Designing a nanobody against a RelE/ParE family toxin

The target is a type II toxin-antitoxin system RelE/ParE family toxin from Pseudomonadota.

Target sequence: MPELEWTELARADLLAIVDYISDDNPDAAQRLKDDIEAKTAKLSEYPKLYRPGRILGTRELVVWANYVIVYSEDPFVVRILRVLHAAQQWPPAAAVSSSNPASQ

Starting nanobody, numbered sequentially along the chain: EVQLVESGGGLVQPGGSLRLSCAASDYTGSIEVMGWYRQAPGKGREFVAAIGIGGYATYADSVKGRFTISRDNSKNTVYLQMNSLRAEDTAVYYCAAVLDLSEGRNYWGQGTQVTVSS

The predicted pose of the binder on its target:
Amino acid sequence: MPELEWTELARADLLAIVDYISDDNPDAAQRLKDDIEAKTAKLSEYPKLYRPGRILGTRELVVWANYVIVYSEDPFVVRILRVLHAAQQWPPAAAVSSSNPASQ
Amino acid sequence: EVQLVESGGGLVQPGGSLRLSCAASDYTGSIEVMGWYRQAPGKGREFVAAIGIGGYATYADSVKGRFTISRDNSKNTVYLQMNSLRAEDTAVYYCAAVLDLSEGRNYWGQGTQVTVSS
């Protein structure tokens, strides 16, 4: 059974969402956190439960219709990559929209 | 910036086979994930197969058992062996690569046409 790992960015994503909701509705924030943690914990048992995501090599788990958990899986690890509100842009804007030297 | 060049598309009869290749150039690092999407006329782009740097492969349900993905890490090249082709496999096949999953970006090839005549 693969191990479950959270990236630093995914942990920060979750904290930011929970903190934002907690300012106005602490009970909803706690319920969301608990549901995300419960659903991601099951990914160790069922790493392929959710369909392939918008980024090659990832899968997407939707919680409460409004939150998207982006994760990857292989035989050894399930890695939580991002926790996003559905209104956030994913994938991020492409480098093609930039006029900076990264295109050289 | 990494560039992906597909080859191997063409016209084939139902039940036939094709092998697609995609080589990454202008990039000397490792590529975490390589794979394929396809887009049939009037439809959205759909996932076909992916393979990680360690060789772990995943497939769309519609192609399992018929398609095999492989990669050569020394050449940064991914292959798709497509067997038992059907009319519904007709599409433009796009190579895709993810250099690092934390980047959150697909790099795309220009696409190669696969046509299964019926």

All structures and outcomes here come from computation, not from measurement.

1. Problem: How does the nanobody fare with leucine in place of Val33 and alanine in place of Glu103? Solution: It ranks far lower than the starting design, which remains the running best. Val33 rests against target Leu56 and Gly57, while Glu103 has no steady partner. The mutant cannot be placed reliably on the toxin, so there are no new contacts to explain the drop.

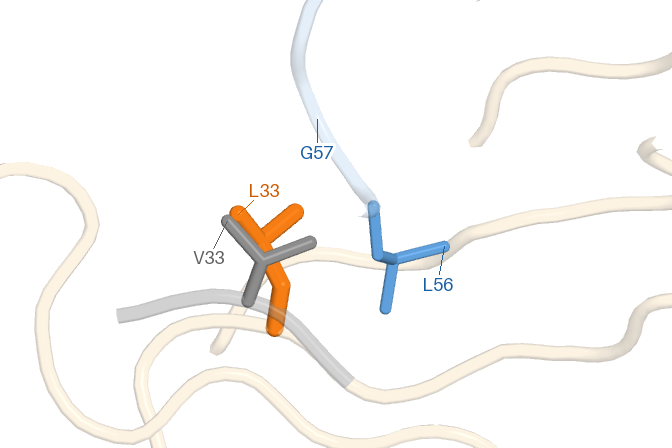
Leucine in place of Val33 near target Leu56 and Gly57, with the old side chain gray, the new one orange and target residues blue. Dashes in these pictures mark polar contacts in a single prediction; the discussion ignores those that don't recur across predictions.

2. Problem: What about glutamate in place of the binder's Thr58 and alanine in place of its Arg105? Solution: The pair ranks far lower, with no dependable binding geometry. The threonine only grazes target Arg59 and Glu73, and Arg105 lies against target Ala95. An acid might be drawn to Arg59 or repelled by Glu73, but its effect cannot be separated from losing Arg105.

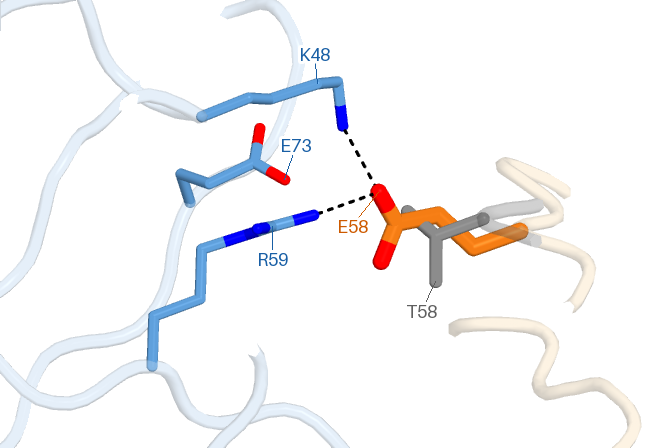
Glutamate in place of binder Thr58, near target Lys48, Arg59 and Glu73.

3. Problem: What follows from asparagine in place of Tyr56, aspartate in place of Gly104 and tyrosine in place of Asn106 in the binder? Solution: The mutant ranks far lower, and its placement is uncertain. Tyr56 hydrogen-bonds to target Lys48 and Glu73, and Asn106 to the backbone of target Arg54 and Leu56. Changing both may undo two polar anchors at once.

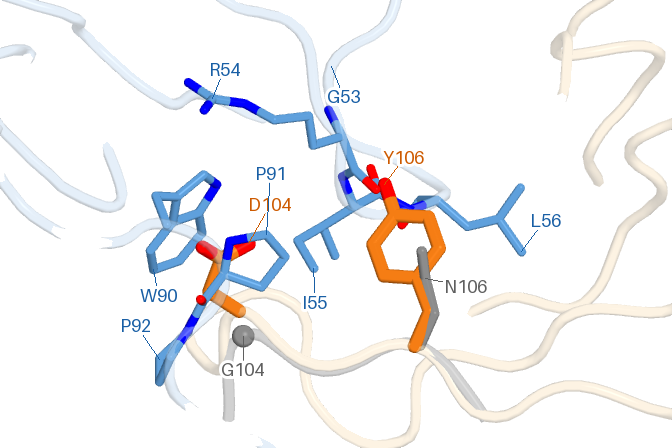
Tyrosine in place of Asn106 and aspartate in place of Gly104, overlaid on the earlier pose near target Arg54, Ile55 and Trp90.

4. Problem: How does the binder respond to aspartate in place of Val98 and methionine in place of Gly104? Solution: It ranks far lower, and no convincing complex emerges. Val98 is one of several binder side chains around target Leu56. Burying a charge beside that leucine would probably be costly, though the methionine may contribute too.

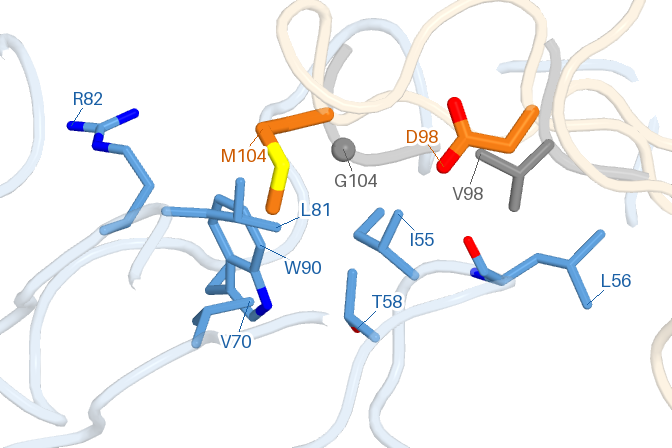
Methionine in place of Gly104 and aspartate in place of Val98, near target Ile55, Leu56 and Trp90.

5. Problem: What if the binder takes aspartate in place of Thr58, tyrosine in place of Leu101 and phenylalanine in place of Gly104? Solution: This mutant ranks higher and becomes the running best, carrying all three forward. Asp58 forms salt bridges with target Lys48 and Arg59, despite the like charge of target Glu73 nearby. Where Leu101 simply touches target Gly57, Tyr101 hydrogen-bonds to its backbone and meets target Thr58, Ser72 and Leu81. Phe104 covers target Ile55, Val70, Arg82, Leu84 and Trp90, a largely hydrophobic surface that glycine can hardly reach. Together these gains plausibly outweigh binder Asn106 losing its packing against target Ile55.

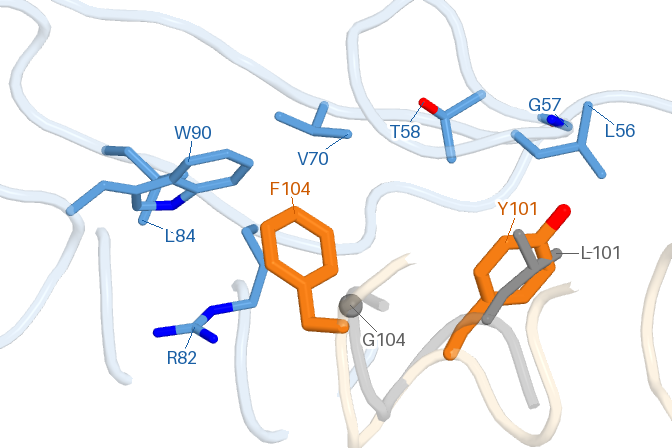
Tyrosine in place of Leu101 and phenylalanine in place of Gly104, near target Gly57, Thr58, Arg82 and Trp90.

6. Problem: Where does the binder land with leucine in place of Tyr56, glutamine in place of Asp58 and histidine in place of Tyr101? Solution: It ranks far lower than the running best, without a trustworthy bound structure. Leucine cannot reproduce Tyr56's hydrogen bonds, and neutral glutamine cannot form Asp58's salt bridges, so target Lys48 probably loses both partners.

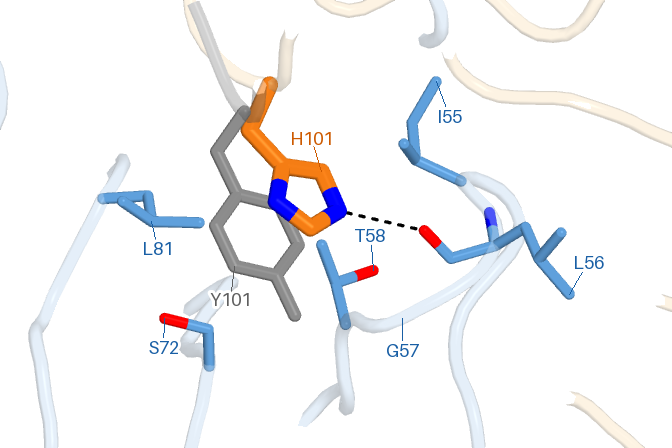
Histidine in place of Tyr101, near target Gly57, Thr58, Ser72 and Leu81.

7. Problem: What do alanine in place of Val33, glutamate in place of Asp58 and isoleucine in place of Ala96 do for the binder? Solution: Together they rank far lower and leave the docking unresolved. Val33 and, more faintly, Ala96 touch target Leu56, so resizing both may spoil the fit around it. Glutamate keeps the charge of Asp58, but its extra length could misalign the salt bridges.

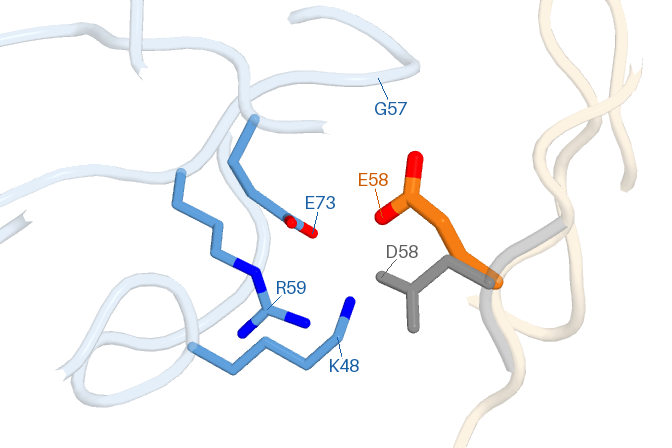
Glutamate in place of Asp58, overlaid on the earlier pose near target Lys48, Arg59 and Glu73.

8. Problem: How does the binder fare with tyrosine in place of Val33 and methionine in place of Tyr101? Solution: It ranks higher, and both substitutions join the running best. Tyr33 meets target Leu56 and Gly57 as valine does, perhaps covering them more fully. Flexible Met101 gives up the backbone hydrogen bond and target Ser72 but lies along target Gly57, Thr58 and Leu81. Elsewhere, binder Tyr37 gains a hydrogen bond to the backbone of target Gly53, and binder Phe104 trades target Val70 and Leu84 for Leu9 and Leu81. The benefit may come from this broader resettling.

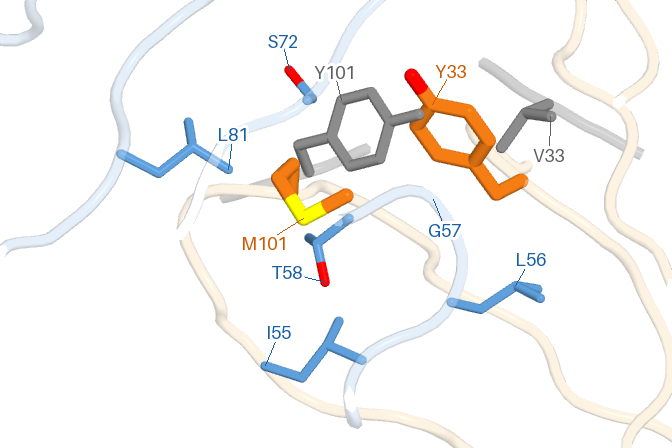
Methionine in place of Tyr101 and tyrosine in place of Val33, near target Leu56, Gly57, Thr58 and Leu81.

9. Problem: What if the binder has tryptophan in place of Tyr33, serine in place of Ala50 and tryptophan in place of Asp58? Solution: The combination ranks far lower. Trp33 and Ser50 retain their predecessors' contacts, including target Leu56. Trp58 leans on target Pro52 and Arg59 but makes no salt bridges, suggesting that bulk is a poor exchange for charge here.

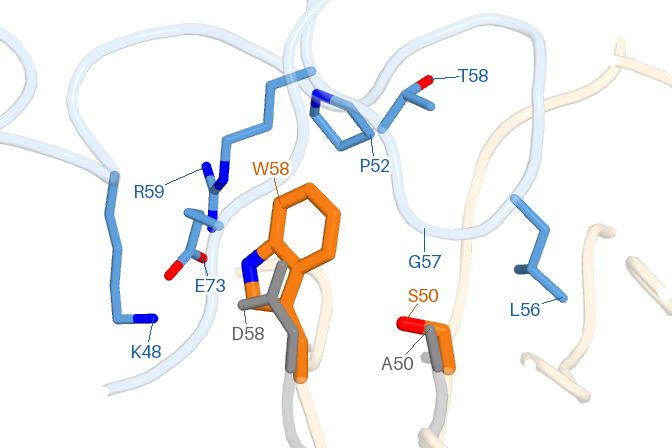
Tryptophan in place of Asp58 and serine in place of Ala50, near target Lys48, Pro52, Leu56 and Arg59.

10. Problem: What comes of methionine in place of Tyr33, leucine in place of Met34 and aspartate in place of Ala96 in the binder? Solution: This mutant ranks far lower and has no clear position on the toxin. All three original residues border target Leu56, the last two only lightly. Removing a ring and adding a charge near that nonpolar side chain could both hurt.

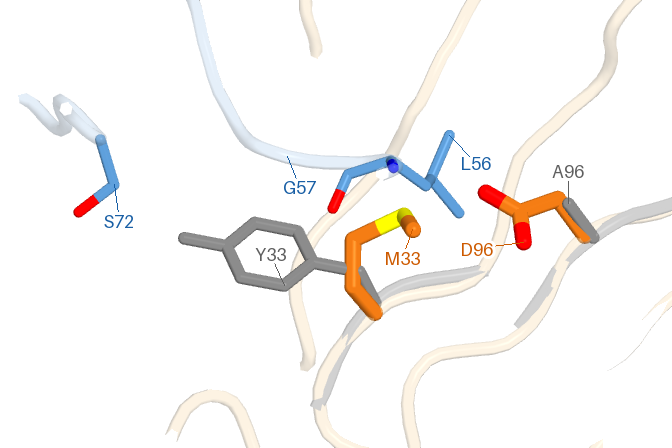
Methionine in place of Tyr33 and aspartate in place of Ala96, overlaid on the earlier pose near target Leu56 and Gly57.

11. Problem: How does the binder take to glutamate in place of Met34, leucine in place of Met101 and valine in place of Phe104? Solution: It ranks far lower and shifts on the target. Leu101 keeps target Gly57 but loses Thr58 and Leu81, while Val104 reaches only target Ile55 and Trp90. Glu34, like the methionine, just brushes target Leu56. Reduced packing by the CDR3 loop is a likely cause.

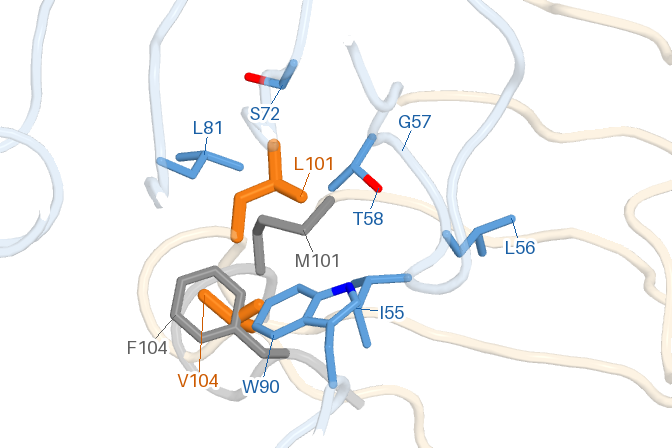
Valine in place of Phe104 and leucine in place of Met101, near target Ile55, Gly57, Leu81 and Trp90.

12. Problem: What about phenylalanine in place of the binder's Tyr33, tyrosine in place of Phe104 and lysine in place of Arg105? Solution: The result ranks lower. Phe33 and Lys105 keep the same contacts, whereas Tyr104 holds most of its patch but loses target Leu9. A hydroxyl may suit that greasy surface poorly, although so small a contact change does not settle the cause.

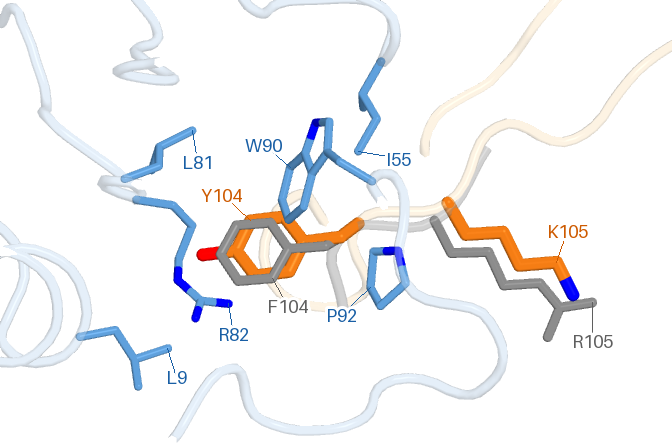
Tyrosine in place of Phe104 and lysine in place of Arg105, near target Leu9, Ile55 and Trp90.

13. Problem: Where do leucine in place of Gly35 and lysine in place of Arg105 leave the binder? Solution: It ranks far lower, with no reliable arrangement against the toxin. Gly35 skims target Leu56, and Arg105 skims target Ile55. Since mutant 12 still docks with Lys105, suspicion falls on Leu35, which may crowd the space the target's leucine needs.

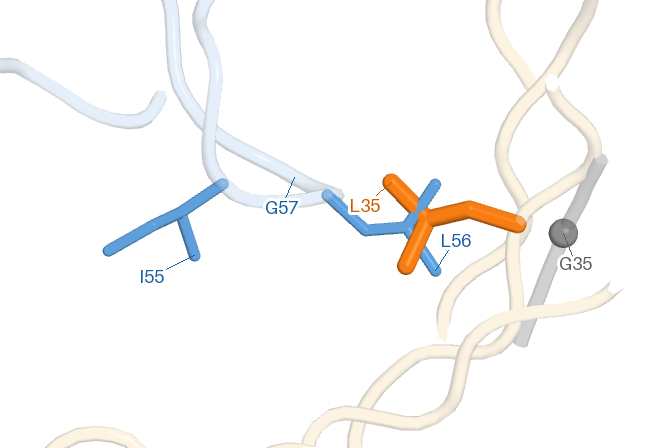
Leucine in place of Gly35, overlaid on the earlier pose near target Ile55, Leu56 and Gly57.

14. Problem: What happens to the binder with valine in place of Tyr33, leucine in place of Asp58 and glycine in place of Phe104? Solution: It ranks far lower and yields no credible complex. Leucine cannot pair with the charges of target Lys48 and Arg59, and glycine has no side chain to cover the patch around target Trp90. Much of the interface gained earlier presumably disappears.

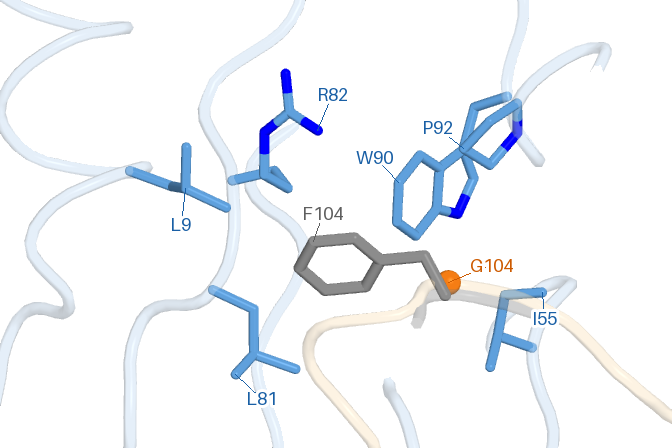
Glycine in place of Phe104, near target Leu9, Ile55, Leu81 and Trp90.

15. Problem: How does a binder with threonine in place of Gly35, serine in place of Asp58 and methionine in place of Asn106 compare? Solution: It ranks far lower, and its binding mode is unclear. Serine lacks the charge of Asp58, and methionine lacks the amide with which Asn106 can hydrogen-bond to the target backbone. Threonine also adds bulk near target Leu56, so any of the three could matter.

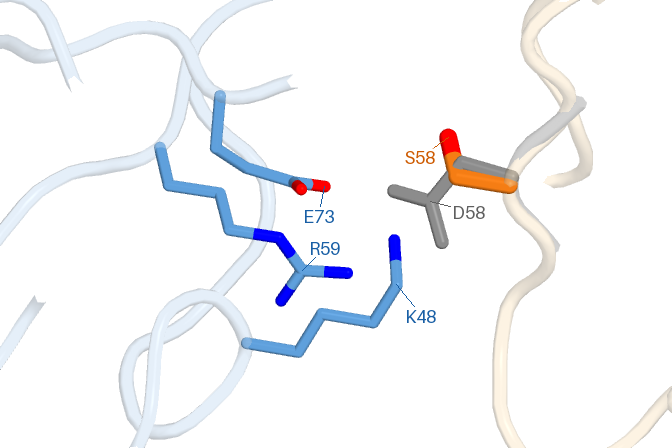
Serine in place of Asp58, overlaid on the earlier pose near target Lys48, Arg59 and Glu73.

16. Problem: What if the binder carries serine in place of Gly35, tryptophan in place of Tyr56 and asparagine in place of Asp58? Solution: The trio ranks far lower and cannot be positioned with confidence. Asparagine has aspartate's shape without its charge, and tryptophan lacks tyrosine's hydroxyl. The polar network around target Lys48, Arg59 and Glu73 probably suffers.

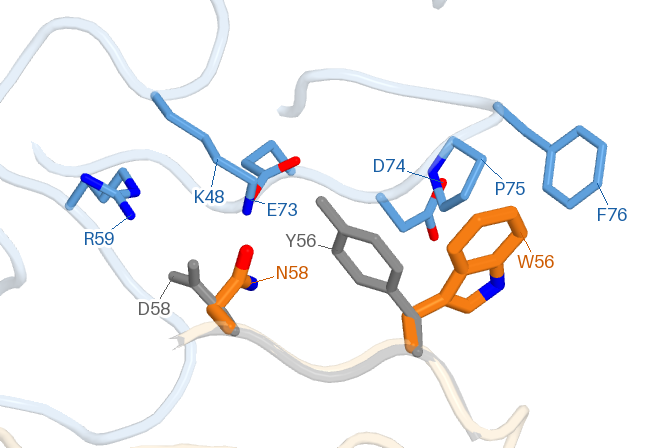
Tryptophan in place of Tyr56 and asparagine in place of Asp58, overlaid on the earlier pose near target Lys48, Arg59 and Glu73.

17. Problem: What do arginine in place of Tyr56, methionine in place of Phe104 and histidine in place of Arg105 bring the binder? Solution: The mutant ranks far lower. Arg56 gains a salt bridge and a backbone hydrogen bond with target Glu73, but sets a positive charge beside target Lys48. Met104 retains only target Leu81 and Trp90, and His105 stays peripheral. Repulsion and thinner packing may outweigh the new bonds.

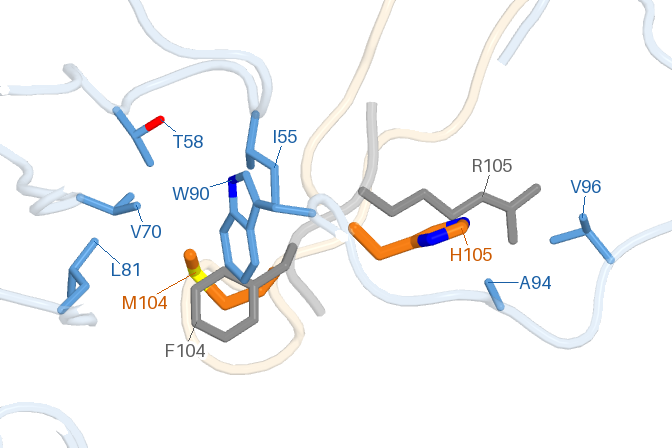
Methionine in place of Phe104 and histidine in place of Arg105, near target Ile55, Leu81, Trp90 and Ala94.

18. Problem: How does the binder do with histidine in place of Tyr33 and serine in place of Tyr56? Solution: It ranks lower. His33 still rests on target Leu56 and Gly57. Short Ser56, however, loses the hydrogen bonds to target Lys48 and Glu73 and scarcely reaches target Pro75, which seems the likelier explanation.

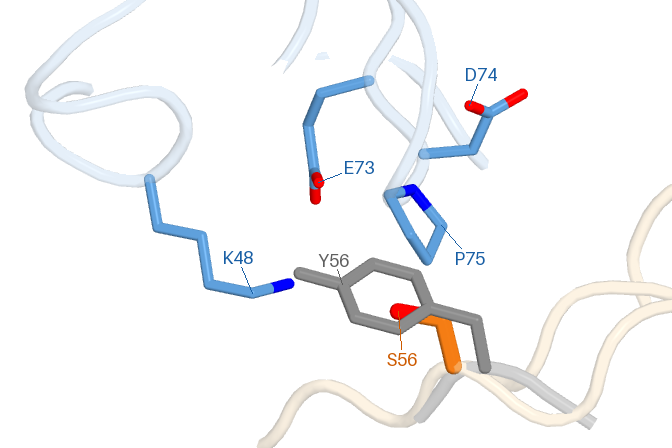
Serine in place of Tyr56, near target Lys48, Glu73, Asp74 and Pro75.

19. Problem: What results from threonine in place of the binder's Asp58 and histidine in place of its Asn106? Solution: This pair ranks far lower. The threonine makes no salt bridges and only grazes target Arg59 and Glu73. His106 lies against target Ile55 and Leu56, keeping the hydrogen bond to the backbone of Leu56 but not Arg54. Binder Tyr37 also loses its bond to target Gly53, so the drop may reflect several polar losses.

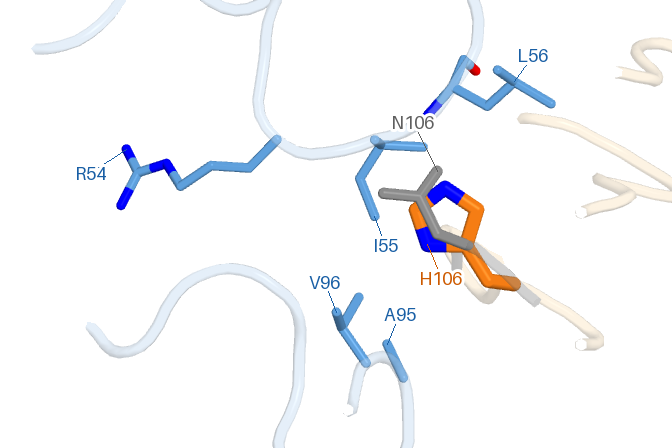
Histidine in place of Asn106, near target Arg54, Ile55 and Leu56.

The best design overall is mutant 8, which ranks far higher than the start and differs from it at Tyr33, Asp58, Met101 and Phe104. Its interface is predicted with confidence.

Final sequence: EVQLVESGGGLVQPGGSLRLSCAASDYTGSIEYMGWYRQAPGKGREFVAAIGIGGYADYADSVKGRFTISRDNSKNTVYLQMNSLRAEDTAVYYCAAVLDMSEFRNYWGQGTQVTVSS

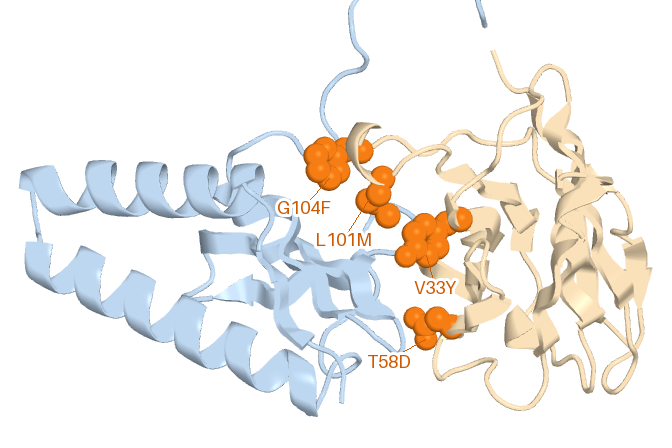
The final complex, with the target pale blue, the binder pale orange and side chains that differ from the start as orange spheres.

The predictions favor a binder that surrounds the target's loop residue Leu56 with aromatic and nonpolar side chains, here Tyr33, Tyr37, Phe47, Ala50 and Val98, while binder Tyr37 and Asn106 hydrogen-bond to that loop's backbone. In CDR3, they favor flexible Met101 reaching target Leu81, and the nonpolar ring of Phe104 spanning target Leu9, Ile55, Leu81, Arg82, Trp90 and Pro92. In CDR2, they favor Tyr56 hydrogen-bonding to target Lys48 and Glu73, and a short acid, Asp58, pairing with target Lys48 and Arg59.

They disfavor adding bulk at binder Gly35 or Ala96, placing charge beside target Leu56, removing the binder's charge at position 58 or ring at 104, and giving up the hydrogen bonds of Tyr56 or Asn106. Because every mutant combines substitutions, each of these preferences is an inference about predicted binding.